The target is a bacterial N-formylglutamate amidohydrolase.

Target sequence: MELILTCEHATNHIPSQYEHLFVDARSVLQGHRGWDPGTLALGRMLQRRFSAVLFRTTVSRLLVEVNRSANHRQLFSQYSRSLDQRDKAAVLQRYYWPYRQRIEEWIEDRVAAALPVLHLSLHSFVPELDGQVRTAELGLLYDPRRPAEKAFCDRWRDALKISRPDLRTRRNYPYLGRSDGLTTALRQRFPDPYYIGIEVEVNQALVGPASGWQRLKRDLAATLQATLEKS

Starting binder sequence: MKKLTAEELKAKVEKYAKLLAEAVAIAAANGVDIMKEDDEDWDLDNILEGPPEARLRRLIFIYFIQNTMYQYKYNRAIAAQ

Predicted starting complex, target first:
């Protein structure tokens, strides 16, 4: 099974030519609306552990959202939608299409060779949003209508229960795995079981200066390895 | 799955460039502001709902996106030659 890692919200960086769009939004960029803290560090550790390919974004989701379909009205955020068509085209040509297309081609080449692909899309979420407290530490987001995807998530969750019984790992939390996003777009092109697309969501309460983050990353890698070996 | 050739990709770029130009011209002829934000959330399930000017803006957006996608694919295809 060929492993691909992606970080759609790896950074809150805004290129200098677009900084003027964000002069009143610097605190927003630093928060959860601008990026997913911890995901690139997790991605790089998994990349090293499994010798996997890693694709990561180089600009904030607030400039352009690569985890949305290209025809989605929120492709450009409230801060970037004022760009004219020429600048929007430049943003899409530089940041959106290369990210989506290169990932899609990498997967297509392996699936065409009958090599099954496991795709982990790495994300993190805030512990409280709009008054709703989110108590689970981990989420595995998948499409329940895809049996191999479901079976993989079930085995990984079981391995996590053994290794980290102190953590709550939920399926399709805090979002539905079949909602619009990169994994959903790829599922439409590539059949189960040749493409297994899973969004991994980490509660941001576990990320940052807390002493448990390095252990959590190692435990995610170890349980992932155990799950791959049972396959 | 059949990949498009560079020639087929160029034809797609030209098709959506023409559709985009035609839709923008219609908007201009009717005083429709193509930069105005849509008042409602929309997707492919409700793209045809609402007033004609909103629907025209959505079509312009779709043609723009398709043109940029095929332009990127075409640029990749000719760089590989």
């Amino acid at each position: 099974m060929e492993l691909i890692l992606t970080c759609e919200h790896a950074t809150n960086h805004i290129p200098s030519q677009y900084e003027h769009l964000f002069v009143d939004a610097r605190s927003v960029l630093q928060g959860h609306r601008g990026w997913d803290p911890g995901t690139l560090a997790l991605g790089r550790m998994l990349q090293r552990r499994f010798s996997a390919v890693l694709f990561r974004t180089t600009v904030s989701r607030l400039l352009v959202e690569v985890n949305r379909s290209a025809n989605h009205r929120q492709l450009f955020s409230q801060y970037s939608r004022s760009l004219d068509q020429r600048d929007k085209a430049a943003v899409l040509q530089r940041y959106y299409w290369p990210y989506r297309q290169r990932i899609e081609e990498w997967i297509e080449d392996r699936v065409a060779a009958a090599l099954p692909v496991l795709h982990l899309s790495l994300h993190s979420f805030v512990p409280e949003l709009d008054g709703q407290v989110r108590t689970a530490e981990l989420g595995l987001l998948y499409d329940p209508r895809r049996p191999a995807e479901k079976a993989f998530c079930d085995r990984w969750r079981d391995a996590l229960k053994i290794s980290r019984p102190d953590l709550r790992t939920r399926r399709n939390y805090p979002y539905l795995g079949r909602s619009d996003g990169l994994t959903t777009a790829l599922r439409q092109r590539f059949p189960d079981p040749y493409y297994i697309g899973i969004e991994v969501e980490v509660n941001q309460a576990l990320v940052g200066p807390a002493s448990g983050w390095q252990r959590l990353k190692r435990d995610l890698a170890a349980t992932l390895q155990a799950t791959l070996e049972k396959s | 799955m059949k990949k498009l050739t560079a020639e087929e990709l160029k034809a797609k770029v030209e098709k959506y460039a023409k559709l985009l130009a035609e839709a923008v011209a219609i908007a201009a002829a009717n005083g429709v502001d193509i930069m105005k934000e849509d008042d409602e959330d929309w997707d492919l399930d409700n793209i045809l709902e609402g007033p004609p000017e909103a629907r025209l803006r959505r079509l312009i957006f779709i043609y723009f996106i398709q043109n940029t996608m095929y332009q990127y694919k075409y640029n990749r295809a000719i760089a590989a030659q």

All structures and binding effects here are computed by a model, not measured.

## Design 1

What happens when I60N and F64H put polar side chains at two hydrophobic positions in the binder's second helix? The starting binder, the first baseline, has no reliable placement on the target, so its contacts are unknown.

Prediction: The pair is computed to be unfavorable. Placement stays uncertain, and neither change can be blamed alone.

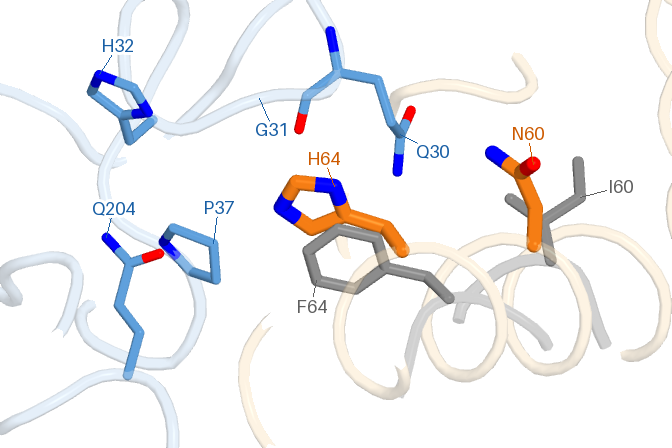
I60N and F64H near target Q30, H32 and P37, with the old binder overlaid on the new pose, old side chains gray, new ones orange and target residues blue. Throughout, dashed lines are the polar contacts of just the one model drawn; some don't hold up in repeat predictions, and the text doesn't count them.

## Design 2

Does it matter if E37R reverses a charge in the binder's acidic loop?

Prediction: Binding is expected to stay about the same, and E37 is retained. With neither version firmly placed, no contact explains the tolerance.

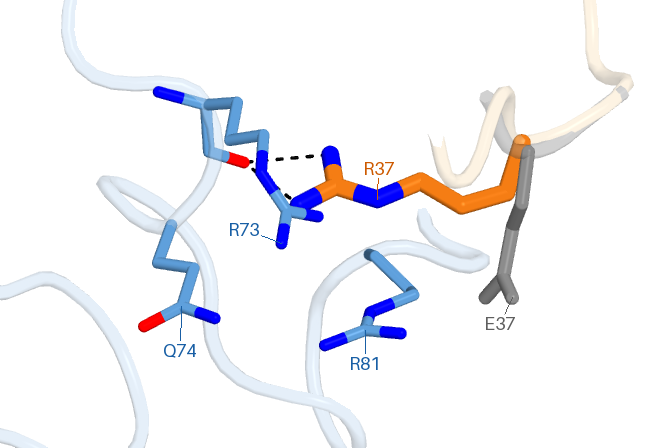
E37R with target R73, Q74 and R81.

## Design 3

How does E40L fare, trading another acid in that loop for a hydrophobic side chain?

Prediction: It is predicted to impair binding and is dropped. The pose is unresolved, though leucine may be a poor fit for such a polar stretch.

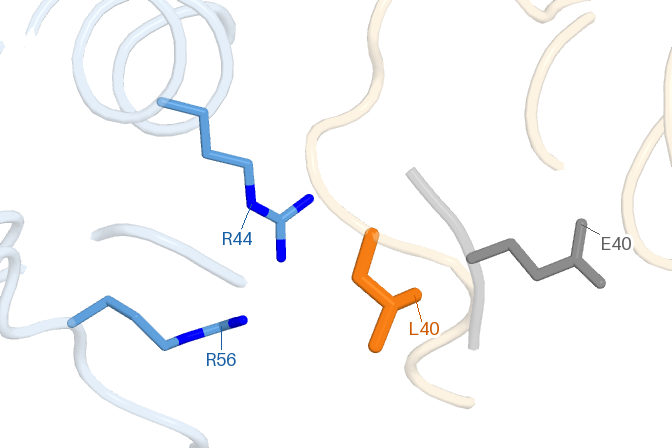
E40L near target R44 and R56, with the old binder overlaid on the new pose.

## Design 4

What if Y72M replaces an aromatic ring in the second helix with a flexible chain?

Prediction: This design is expected to be a weaker binder, so Y72 stays. The ring or its hydroxyl may be useful, but there are no dependable contacts to confirm that.

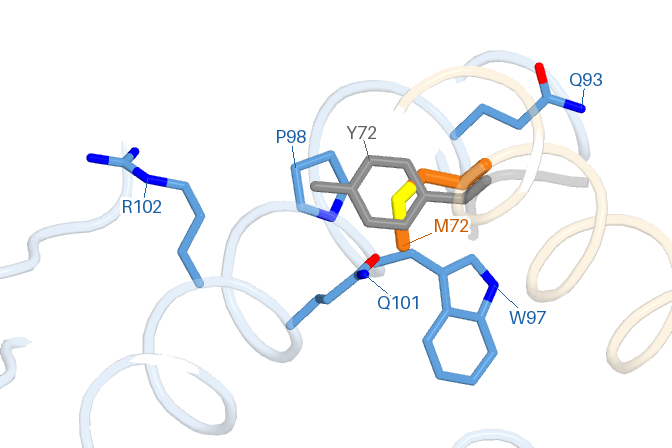
Y72M with target W97, P98 and Q101.

## Design 5

What comes of D38T, which exchanges a loop aspartate for neutral, branched threonine?

Prediction: The change is computed to be unfavorable and is set aside. Charge or loop shape could be responsible, and the uncertain placement cannot distinguish them.

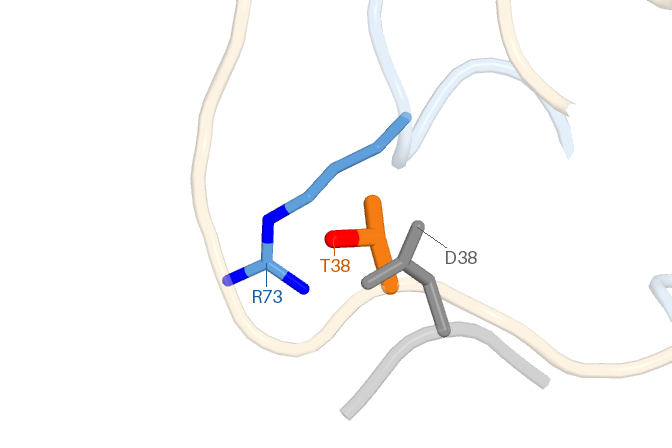
D38T with target R73.

## Design 6

How does the second helix respond when F64Y adds a hydroxyl to its phenylalanine?

Prediction: A weaker binder is expected, again without a settled pose. One possibility is that position 64 prefers an entirely nonpolar ring.

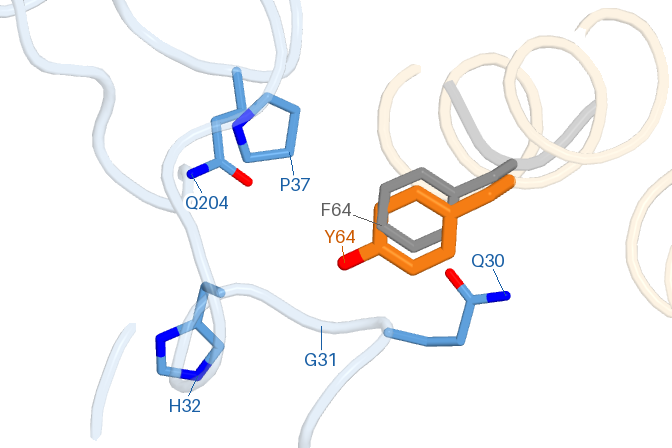
F64Y near target Q30, H32 and P37, with the old binder overlaid on the new pose.

## Design 7

What follows when E37M removes a loop charge and F61L removes a ring from the second helix?

Prediction: Together they are predicted to impair binding, and neither is kept. Their effects cannot be separated or traced to particular contacts.

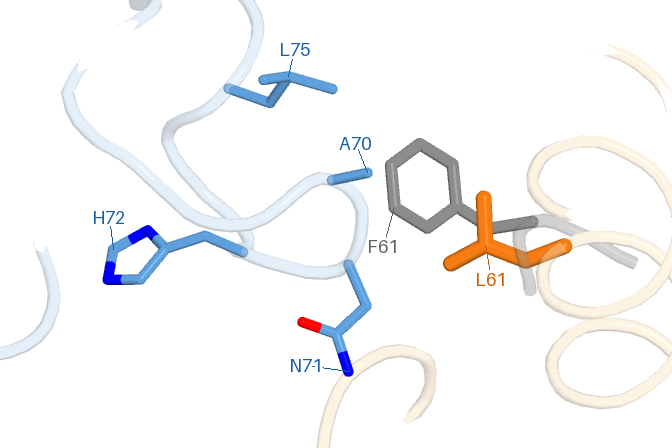
F61L with target A70, N71, H72 and L75.

## Design 8

What does F64H do alone, placing a smaller, polar ring on the second helix?

Prediction: It is computed to be unfavorable, leaving the starting binder as the baseline. The pose remains doubtful, but histidine and tyrosine both suggest that polarity is unwelcome here.

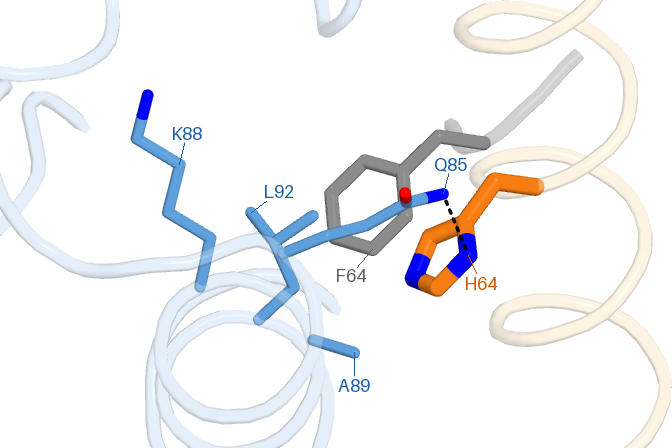
F64H with target Q85, K88, A89 and L92.

## Design 9

What if L44A trims a loop leucine, whose partners are also unknown, to a methyl group?

Prediction: The change is predicted to improve binding, and this design becomes the baseline. The binder now has a credible placement, although A44 makes no consistent contact with the target. The benefit may be indirect, with less bulk allowing the loop to settle.

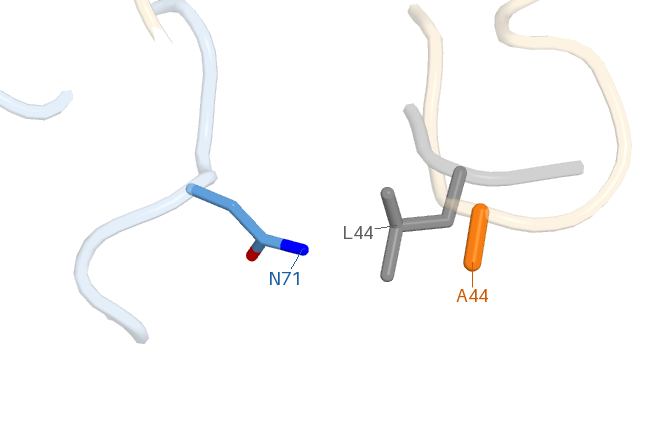
L44A with target N71.

## Design 10

In the baseline, the binder's loop residue E37 lies against target R81 and forms a salt bridge with it. What does E37I do?

Prediction: This design is expected to be a much weaker binder and is discarded. Its placement becomes unreliable, plausibly because isoleucine cannot pair with arginine. E37R may have been tolerated earlier because that baseline had no settled bridge to lose.

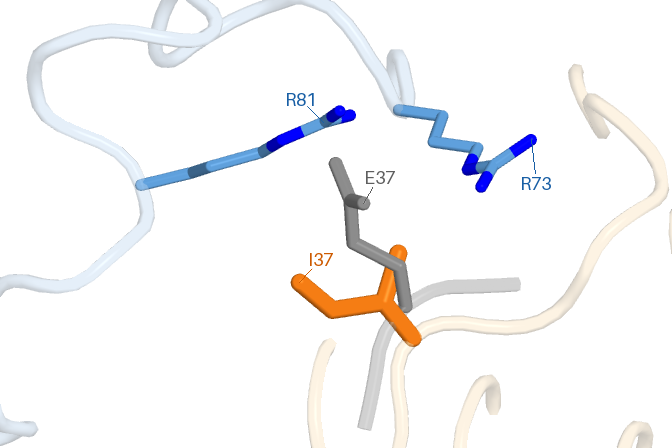
E37I with target R73 and R81.

## Design 11

On the second helix, I65 rests against target A70 and W97. Binder T68 contacts target A89 and L92 and hydrogen-bonds to Q93, through backbone, and to W97. How do I65T and T68N fare together?

Prediction: They are computed to be unfavorable and are not kept. The pose is no longer well defined. Both remove nonpolar surface from a largely hydrophobic patch, so either could contribute.

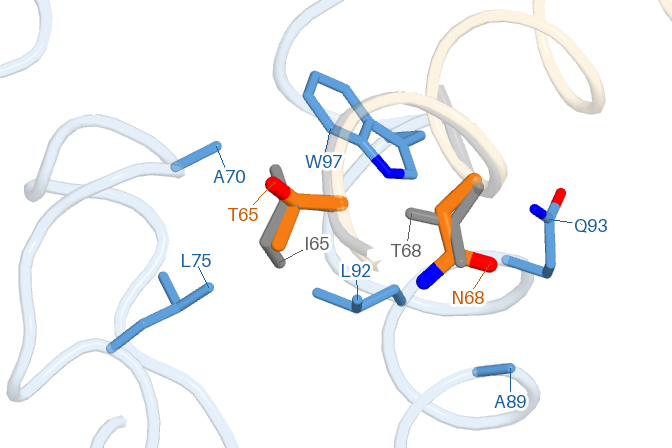
I65T and T68N near target A70, L92, Q93 and W97, with the variant overlaid on the earlier pose.

## Design 12

What results from combining K36E with F64A? The binder's K36, in the loop, has no regular target partner, while its helical F64 nestles against target Q85, K88, A89 and L92.

Prediction: The combination is predicted to impair binding severely and is rejected. No trustworthy pose remains. Alanine probably cannot cover the surface that the ring did, though the charge reversal may also count.

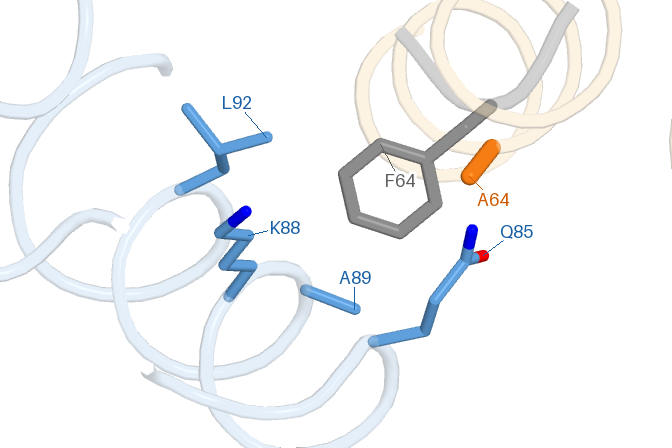
F64A with target Q85, K88, A89 and L92.

## Design 13

The binder's loop residue E40 only grazes target R73. What happens when E40Q neutralizes it?

Prediction: The change is computed to be roughly neutral, and E40 stays. Glutamine brushes R73 just as lightly. Alongside E40L on the earlier baseline, this suggests that polarity matters more here than charge.

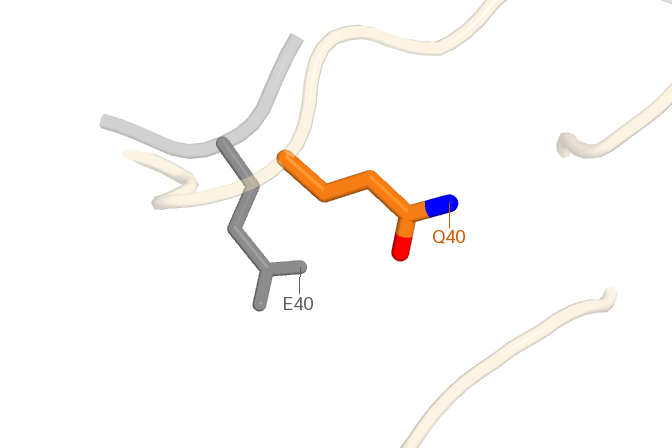
E40Q, with no target residue near enough to draw.

## Design 14

Neither I62 nor N67 in the binder's second helix keeps in contact with the target. What if I62F and N67H put rings at both positions?

Prediction: This design is expected to be a much stronger binder and becomes the baseline. Neither new residue makes a lasting target contact. Elsewhere, binder K73 gains a hydrogen bond to target Q101, while binder W42 stops leaning on target R73. The helix may sit differently, but these contacts do not explain so large a gain or reveal which change supplies it.

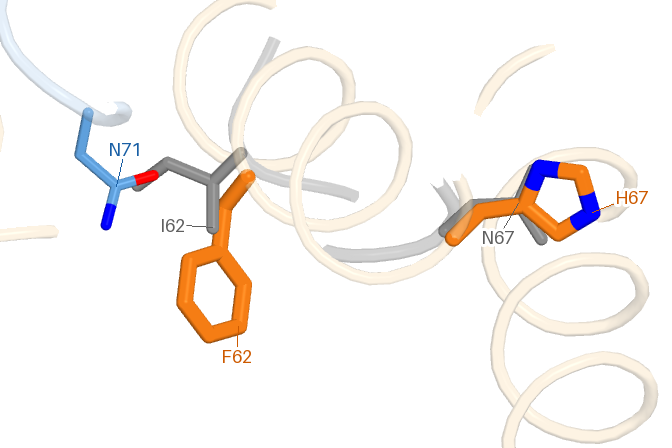
I62F and N67H with target N71.

## Design 15

What does I65T do on its own, at the helix position that still meets target A70 and W97?

Prediction: It is computed to be strongly unfavorable, so I65 remains. Threonine keeps the A70 contact but loses W97, and a new contact between binder F61 and target F76 does not compensate. Isoleucine's longer nonpolar chain appears necessary to reach the tryptophan.

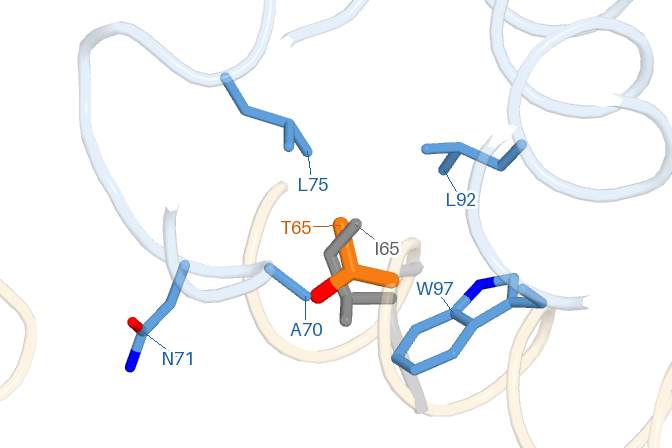
I65T with target A70, L75, L92 and W97.

## Design 16

At the binder's N-terminus, M1 makes only glancing contact with target E108. How does M1K, with its positive side chain, compare?

Prediction: Essentially no change in binding is expected, and the baseline stands. Lysine skims target E108 and R189, and binder D41 gains contact with target R73. No salt bridge to E108 appears, perhaps because the chain end is mobile.

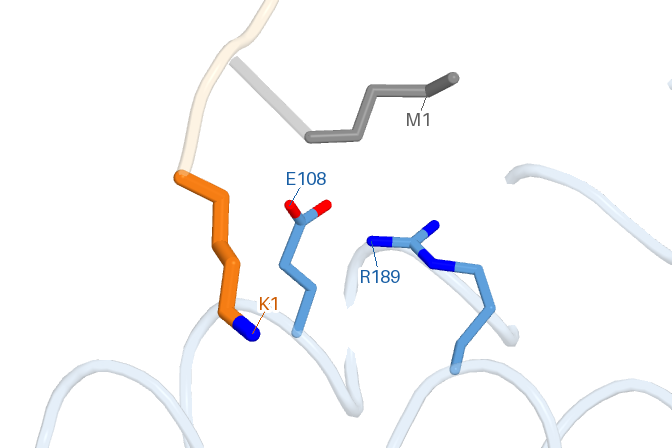
M1K near target E108 and R189, with the old binder overlaid on the new pose.

## Design 17

What is the effect of E49K, a charge reversal at a loop position with no persistent target contact?

Prediction: The change is computed to be favorable and joins the baseline. K49 has no steady partner either, but binder W42 now lies against target N71 and H72 and forms a backbone-to-backbone hydrogen bond with R73. Binder F61 loses contact with target N71. Lysine may ease repulsion within the acidic loop, letting it fit the target more closely.

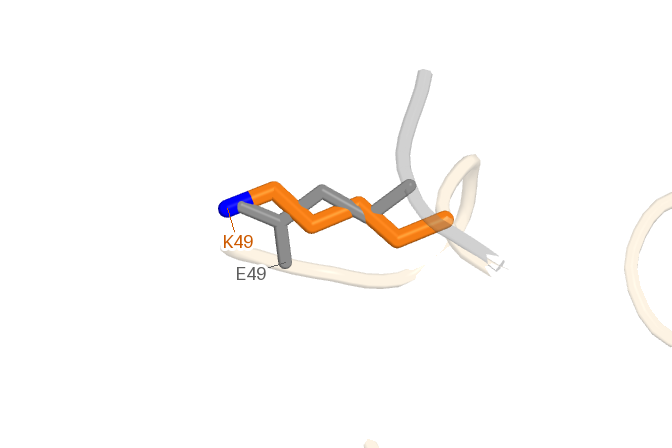
E49K, with no target residue near enough to draw.

## Design 18

The binder's loop residue E37 now forms salt bridges with target R73 and R81, and its helical Y72 sits against target W97, P98 and Q101. What do E37Q and Y72F do together?

Prediction: They are predicted to impair binding greatly and are left out. F72 keeps the same partners, but Q37 loses the bridges and scarcely reaches R81. The backbone bonds from binder W42 to target R73 and from binder A44 to target N71 disappear, as does binder D43's contact with target H72. Binder F61 regains target N71, and binder R76 comes close to the like-charged target R102. Losing the acid probably loosens the loop, although the missing tyrosine hydroxyl could contribute.

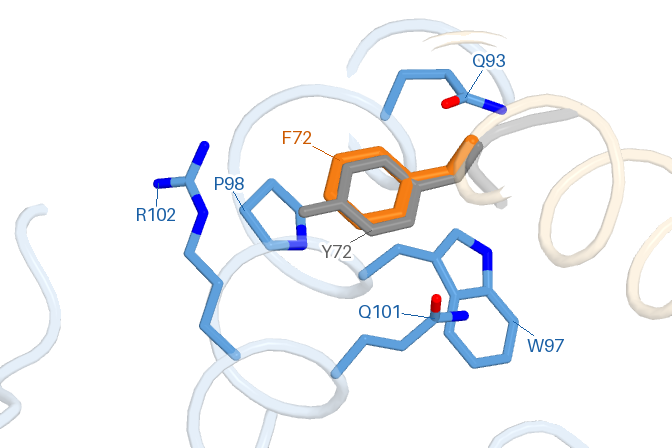
Y72F with target W97, P98, Q101 and R102.

## What the predictions favor

The best design overall is design 17, which carries L44A, E49K, I62F and N67H. It has a confidently modelled interface and is expected to be a much stronger binder than the start.

Final binder sequence: MKKLTAEELKAKVEKYAKLLAEAVAIAAANGVDIMKEDDEDWDADNILKGPPEARLRRLIFFYFIQHTMYQYKYNRAIAAQ

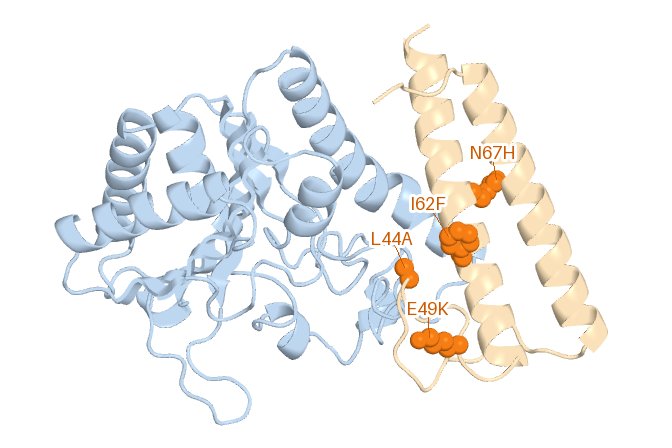
The whole final complex, with the target pale blue, the binder pale orange and side chains that differ from the start as orange spheres.

The predictions favor a helix with a largely nonpolar face. Binder F64 covers target Q85, K88, A89 and L92, while binder I65, T68, M69 and Y72 gather around target W97. Position 64 appears to need a nonpolar ring, 65 a hydrophobic chain long enough to reach W97, and 72 an aromatic side chain. Polar contacts flank this face, linking binder K73 to target Q101 and binder R76 to target E105.

They also favor an acidic loop facing target R73 and R81. Binder E37 bridges to both, D41 adds a bridge to R73, and the backbones of W42 and A44 bond to the target's loop. Small alanine at 44, lysine at 49, and F62 together with H67 seem to help mostly indirectly, although F62 does touch target N71 in the final model.

The changes to avoid, on these predictions, are adding polarity at binder position 64, shortening 65 to a polar residue, putting leucine at 40 or threonine at 38, and removing the acid at 37 once it pairs with the target's arginines.